# Side-chain edits to a minibinder against a Bacteroidales redox-active disulfide protein

The starting design was an 83-residue minibinder that rested two helices against its target, putative redox-active disulfide protein 2 from Bacteroidales.

Target sequence: MNIMVIGAGCSACSLLYNNTVMAAQELGIDTEIVFEHDISKGLAYEVLQLPALIINDKVAAYGKDLSVDKVKKILEEYV

Starting design: GPEEFRNFSSEERRARNEYLAYLIEHNSSRSDSKLVRLLVRFIRLLRRLNPRMARSALRFLRRELRRRGLESIFREVMRELRQ

The two are predicted to dock like this:
Amino acid sequence: MNIMVIGAGCSACSLLYNNTVMAAQELGIDTEIVFEHDISKGLAYEVLQLPALIINDKVAAYGKDLSVDKVKKILEEYV
Amino acid sequence: GPEEFRNFSSEERRARNEYLAYLIEHNSSRSDSKLVRLLVRFIRLLRRLNPRMARSALRFLRRELRRRGLESIFREVMRELRQ
């Protein structure tokens, strides 16, 4: 399992990254979470909105309102 | 639940425009070819999902590139999209 957050470095993007780190910790997921700041790379994953959560090289979710609990529910589908 | 495509939100339009603006801002270098490729790819992806969003994105892109003095980029994007 690989996990990446793509974002332009704004507060909403950092929040998704931090929420993803916290959600993974709560689930006991040991994977390092990558914070990718080169937003042009989002197009390779067909991302059309930022920030975005990428799991196993596919968009799992995007947007500015992904709480720790929402990210946990998403991650649970991959364990 | 089932996805409804009847309405796309102003939030989705705003998010699309923000991403396009970031692409322009971060890739407005001396080499225009990378920016053209990125914009063409964005529009092609969007067109596959929602042709109306792609058309409105092109209107936004035209205005934004003109405002920045980059009309040649928009013309090249349109040339590539015809292929």
């Amino acid at each position: 399992m690989n996990i990446m957050v793509i974002g332009a470095g704004c507060s909403a993007c950092s929040l998704l990254y931090n929420n993803t780190v916290m959600a993974a910790q709560e689930l006991g997921i040991d994977t390092e979470i990558v914070f990718e700041h080169d937003i042009s790379k989002g197009l390779a994953y067909e991302v059309l909105q930022l920030p975005a959560l990428i799991i196993n090289d596919k968009v799992a979710a995007y947007g500015k309102d992904l709480s720790v609990d929402k990210v946990k529910k998403i991650l649970e589908e991959y364990v | 639940g089932p996805e409804e495509f009847r309405n796309f939100s102003s939030e989705e339009r705003r998010a699309r425009n923000e991403y396009l603006a970031y692409l322009i801002e971060h890739n407005s270098s001396r080499s225009d070819s990378k920016l053209v490729r990125l914009l063409v790819r964005f529009i092609r992806l969007l067109r596959r999902l929602n042709p109306r969003m792609a058309r409105s994105a092109l209107r936004f892109l035209r205005r934004e590139l003109r405002r920045r003095g980059l009309e040649s980029i928009f013309r090249e994007v349109m040339r590539e999209l015809r292929q």

On the binder's first helix, Tyr19 lay against target Ile39 and the Val47–Leu50 loop and hydrogen-bonded to the Ile39 backbone. Binder Tyr22 and Leu23 also met Ile39, Ala15 touched target Gln49, and Glu18 formed a salt bridge with target Lys64. On the second helix, Leu38, Arg41, Phe42, Leu45 and Leu46 covered target Ser40, Leu43, Glu46 and Leu48, while Arg48 paired with Glu46.

All structures and outcomes came from computer prediction, and nothing was measured in a laboratory. Each design was made from, and compared with, the best one so far, called the template.

## 1. R48E

With R48E, the binder was predicted to bind the target worse. Binder Arg48 had formed a salt bridge with target Glu46, whereas glutamate made no stable contact, probably because the like charges repelled. The bridge from binder Glu18 to target Lys64 also disappeared, and the edit was dropped.

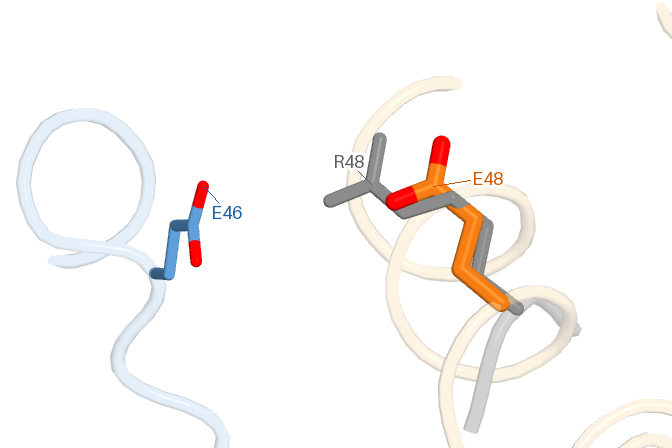
R48E beside target Glu46, with the old side chain in gray, the new one in orange and target residues in blue. The close-ups each come from a single predicted structure, whose polar contacts are dashed; only those that persist from model to model count as bonds in the text.

## 2. Y19H and L46A

The Y19H, L46A variant seemed, in the model, to bind less strongly than the template. Binder His19 lost target Gln49 and hydrogen-bonded to the backbone of Leu48 instead of Ile39, while binder Ala46 still touched Leu48. Elsewhere, the Lys64 bridge was lost and binder Glu11 came near the like-charged target Asp65. Neither edit was kept, and their effects could not be separated.

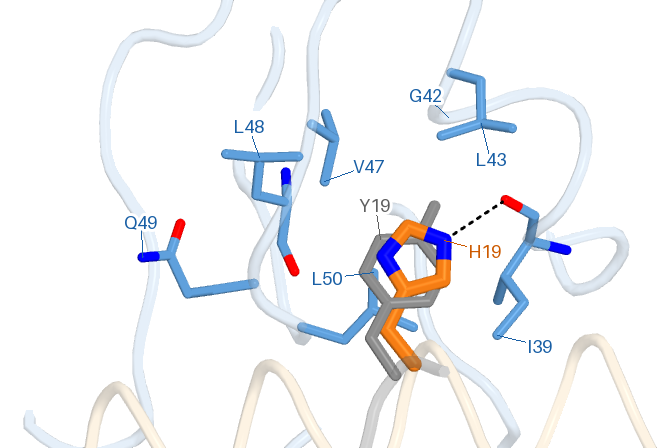
Y19H with target Ile39, Leu43 and Val47–Leu50.

## 3. R16K and L38Y

For the binder carrying R16K and L38Y, predicted association was disfavored relative to the template. Binder Lys16 only grazed target Leu48, as arginine had, and Tyr38 kept leucine's contacts with target Ser40 and Leu43. These contacts did not explain the decline, and the template stood.

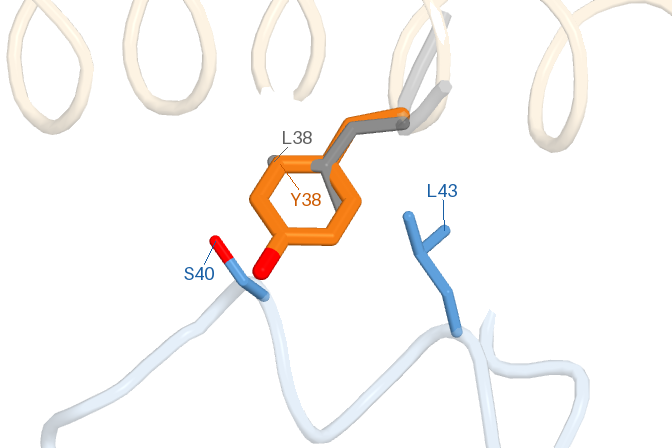
L38Y beside target Ser40 and Leu43.

## 4. Y19R

When Y19R was made, the binder was predicted to bind far worse, and it could not be placed reliably on the target. The edit, which was discarded, replaced an aromatic ring with a flexible, charged chain. The largely nonpolar site around target Ile39, Val47, Leu48 and Leu50 presumably suited this poorly.

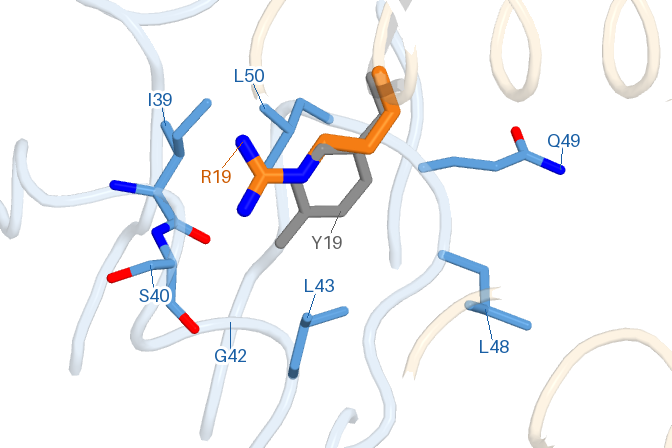
Y19R laid onto the template's pose, near target Ile39, Leu43 and Leu48–Leu50.

## 5. L38V and R48F

The L38V, R48F variant appeared to bind less strongly in the prediction and was set aside. The shorter binder Val38 kept target Leu43 but lost Ser40, and Phe48 found no lasting partner. As with R48E, the bridges to target Glu46 and Lys64 both vanished, which suggested a role for Arg48, although L38V may have contributed.

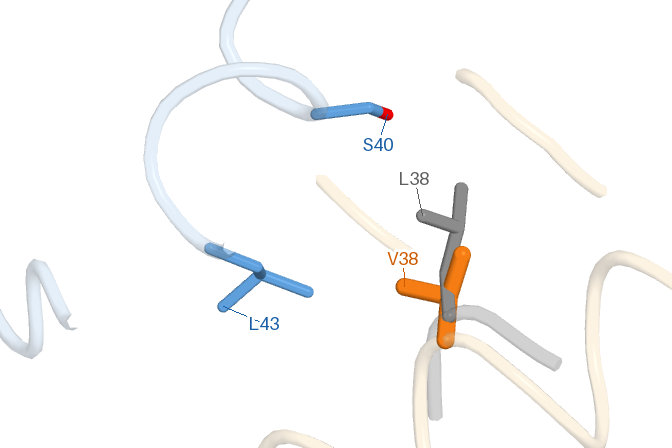
L38V beside target Ser40 and Leu43.

## 6. Y19F and Y22A

With Y19F and Y22A, computed association was less favorable than for the template, which was retained. Binder Phe19 preserved most nonpolar contacts but, lacking a hydroxyl, lost the hydrogen bond to the target Ile39 backbone. Binder Ala22 gave up target Ala8 and scarcely reached Ile39. Either loss could have accounted for the result.

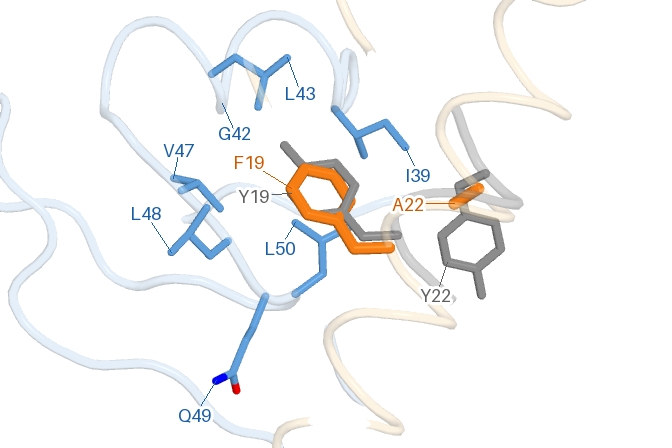
Y19F and Y22A with target Ile39, Leu43 and Val47–Leu50.

## 7. E12W and L45Q

Making E12W and L45Q gave a binder expected to bind far worse, with no dependable binding position. Binder Glu12 had only brushed target Gln49, while Leu45 had lain against target Glu46 and Leu48. The added bulk of tryptophan or the polarity of glutamine beside Leu48 might have been responsible. Both edits were dropped.

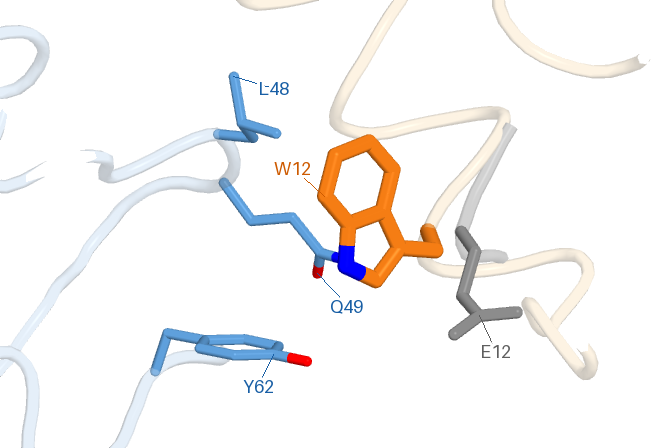
E12W laid onto the template's pose, near target Leu48, Gln49 and Tyr62.

## 8. L38N and L49V

The L38N, L49V variant seemed to bind about as strongly as the template in the model. Binder Asn38 kept target Leu43 and lost Ser40, while Val49, like leucine, hardly reached target Leu48. The Ser40 contact from position 38 thus looked dispensable, unless the edits offset each other. The template was unchanged.

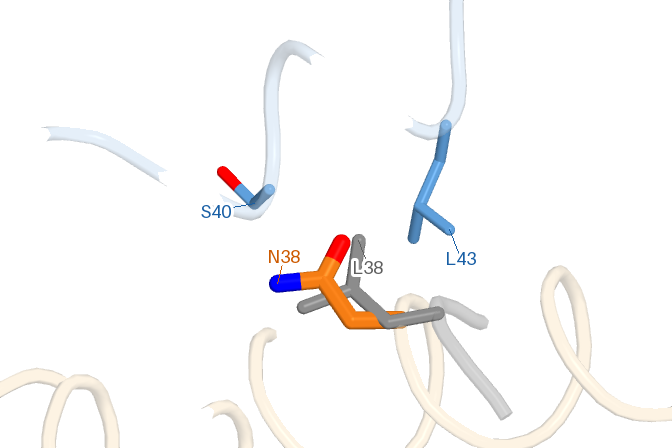
L38N beside target Ser40 and Leu43.

## 9. Y19L

For the binder carrying Y19L, predicted association was strongly disfavored, and no trustworthy arrangement emerged. Leucine was nonpolar but lacked tyrosine's flat ring and its hydroxyl for the target Ile39 backbone. Hydrophobicity alone was apparently insufficient, and Tyr19 stayed.

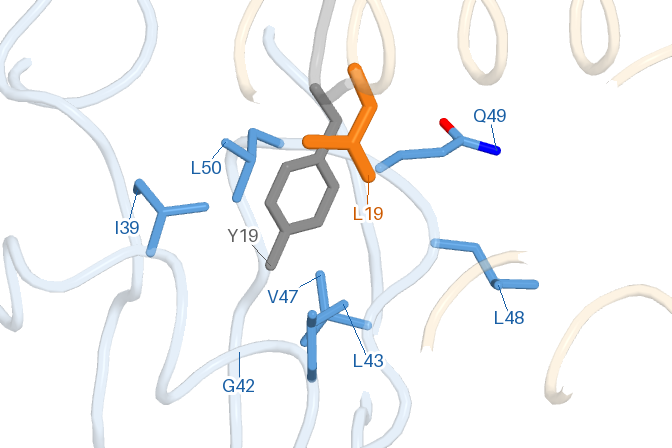
Y19L with target Ile39, Leu43 and Val47–Leu50.

## 10. L38F

With L38F, the binder was predicted to bind worse. Binder Phe38 met target Ser40 and Leu43 just as leucine had, so the contacts gave no reason. Together with the design containing L38Y, the result suggested that a bulky ring fitted poorly here. Leu38 was retained.

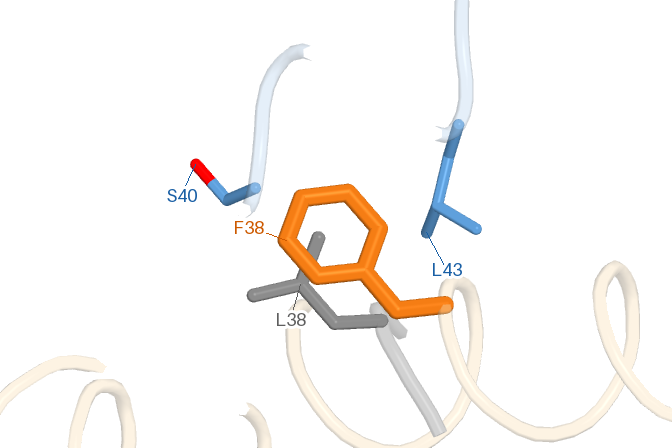
L38F beside target Ser40 and Leu43.

## 11. A15T

The A15T variant appeared in the model to bind far less strongly, and its position on the target was uncertain. Binder Ala15 had sat directly against target Gln49. The larger, branched threonine may have crowded that spot or strained the helix, and it was not adopted.

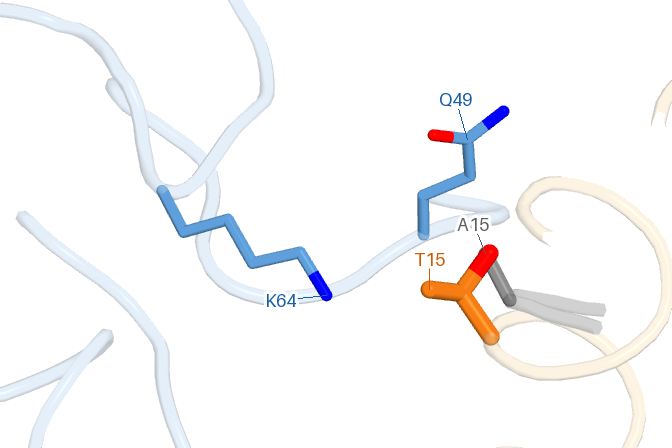
A15T near target Gln49 and Lys64.

## 12. H26Q and L46A

For the binder carrying H26Q and L46A, predicted association was favored over the template. Binder His26 had made no consistent contact, whereas the more flexible Gln26 reached target Ile39. Binder Ala46 largely withdrew from target Leu48, and target Leu43 lost its contact with binder Leu38 and its backbone hydrogen bond to Arg41. The added cover on Ile39 was a plausible cause of the gain, but neither edit was tested alone. This design became the template.

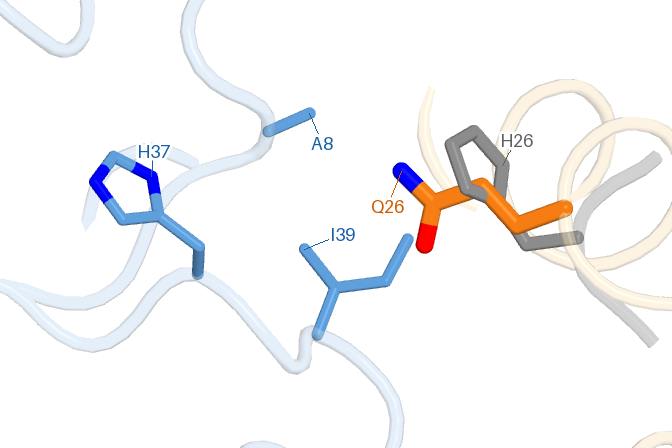
H26Q near target Ala8, His37 and Ile39.

## 13. L45F and A46V

When L45F and A46V were made, the binder was expected to bind worse. Binder Phe45 still lay against target Glu46 and Leu48, and Val46 remained at the fringe of Leu48. Contacts were even gained elsewhere, including a hydrogen bond from binder Gln26 to the target Ile39 backbone, so they did not account for the decline. The pair was not carried forward.

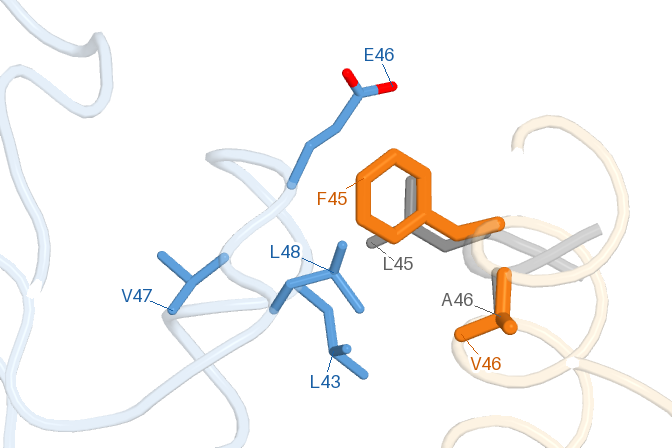
L45F and A46V with target Leu43 and Glu46–Leu48.

## 14. L45I

The L45I variant seemed to bind more strongly than the template in the prediction. Binder Ile45 kept target Glu46 and Leu48, and binder Leu38 regained target Leu43. Isoleucine has leucine's size but branches nearer the backbone, which may have seated the second helix more snugly. The edit joined H26Q and L46A in the template.

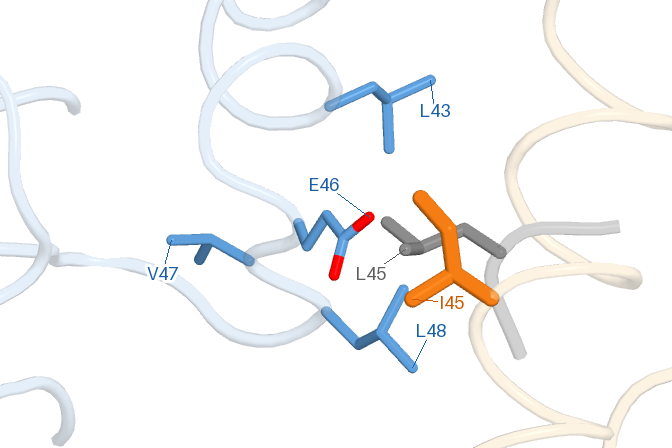
L45I with target Leu43 and Glu46–Leu48.

## 15. Y19W and F42V

With Y19W and F42V, computed association was strongly disfavored, and the binder had no well-defined placement. Tryptophan may have been too large for the Tyr19 site, while valine removed the binder ring that had spanned target Leu43 and Leu48. The cause could not be assigned to either edit, and both were discarded.

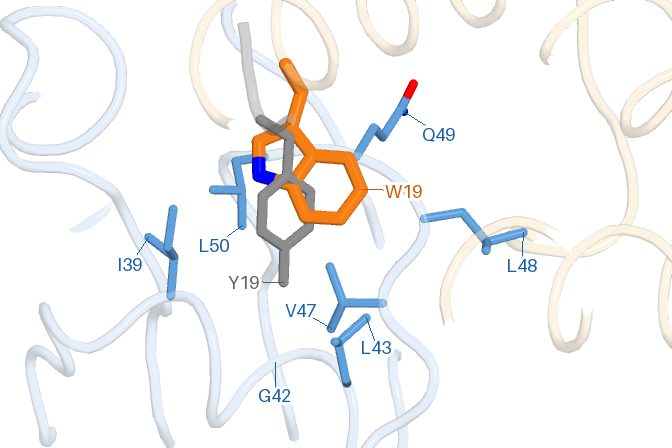
Y19W with target Ile39, Leu43 and Val47–Leu50.

## 16. Y19V

Making Y19V gave a binder predicted to bind far worse. Binder Val19 kept target Leu48, Gln49 and Leu50 but lost Ile39, Leu43, Val47 and the backbone hydrogen bond. Valine was probably too short to span the site, and new contacts from binder Tyr22, Leu23 and Gln26 did not compensate. Tyr19 remained.

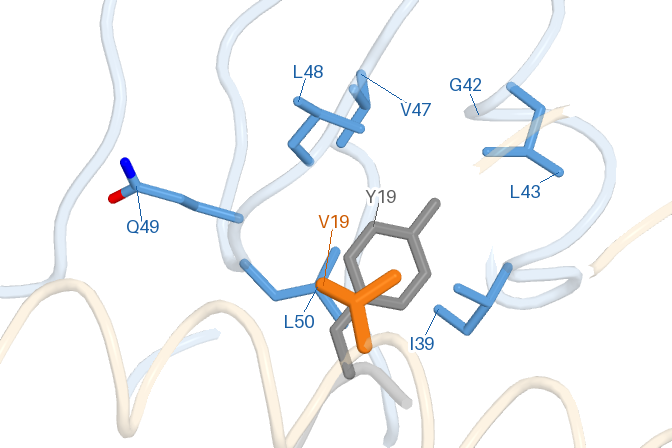
Y19V with target Ile39, Leu43 and Val47–Leu50.

## 17. L49R

The L49R variant appeared to bind more strongly in the model. Binder Leu49 had only skimmed target Leu48, whereas the longer Arg49 rested against it and hydrogen-bonded to the target Glu46 backbone. Greater reach and a positive charge near this acidic residue plausibly helped. The edit entered the template.

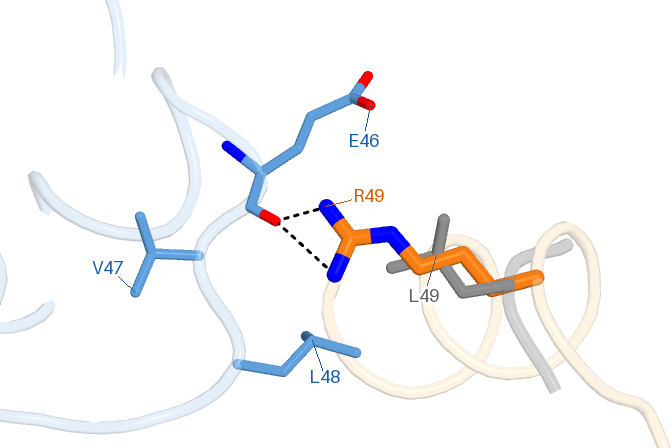
L49R beside target Glu46, Val47 and Leu48.

## 18. R49K

For the binder carrying R49K, predicted association was on par with the template. Binder Lys49 lay against target Glu46 but lost the backbone hydrogen bond and the Leu48 contact, while binder Ile45 gained target Leu43. A long, positive side chain therefore seemed to matter more than that particular bond. Arg49 was retained.

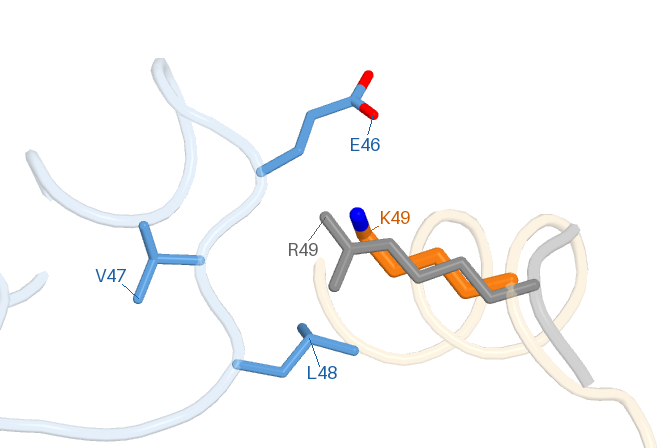
R49K beside target Glu46, Val47 and Leu48.

## The final design and what the target favored

The best design overall was design 17, carrying H26Q, L45I, L46A and L49R. It was predicted to bind far better than the starting design, and its interface was modelled with confidence.

Final design: GPEEFRNFSSEERRARNEYLAYLIEQNSSRSDSKLVRLLVRFIRIARRRNPRMARSALRFLRRELRRRGLESIFREVMRELRQ

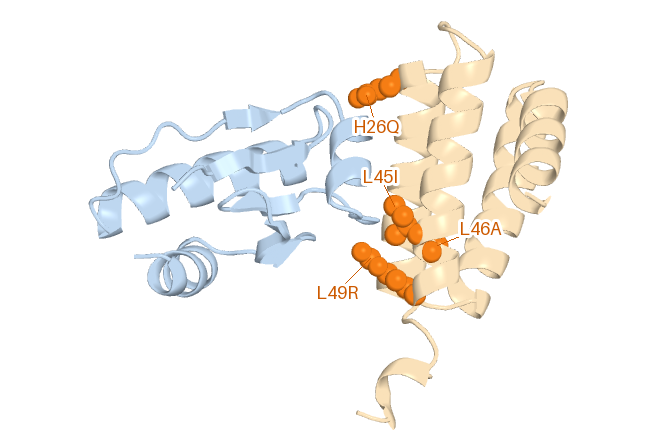
The whole final complex, with the target in pale blue, the binder in pale orange and the side chains that differ from the start as orange spheres.

The predictions favored a binder anchored by Tyr19, with its ring against target Ile39, Leu43 and Val47–Leu50 and a hydrogen bond to the Ile39 backbone. Every design that replaced it fared worse. They also favored a small alanine at binder position 15, against target Gln49, and isoleucine over leucine at position 45, against target Leu48. Binder Tyr22 and Gln26 on target Ile39, and Phe42 across Leu43 and Leu48, completed the nonpolar cover, although none was tested alone.

Around this core, the predictions favored complementary charges: Arg48 and an arginine or lysine at binder position 49 near target Glu46. The final design also kept Glu18 opposite target Lys64. The edits to avoid were any replacement of Tyr19, threonine at position 15, a negative charge at position 48 and, more tentatively, aromatic rings at position 38 and polar or bulky residues at position 45.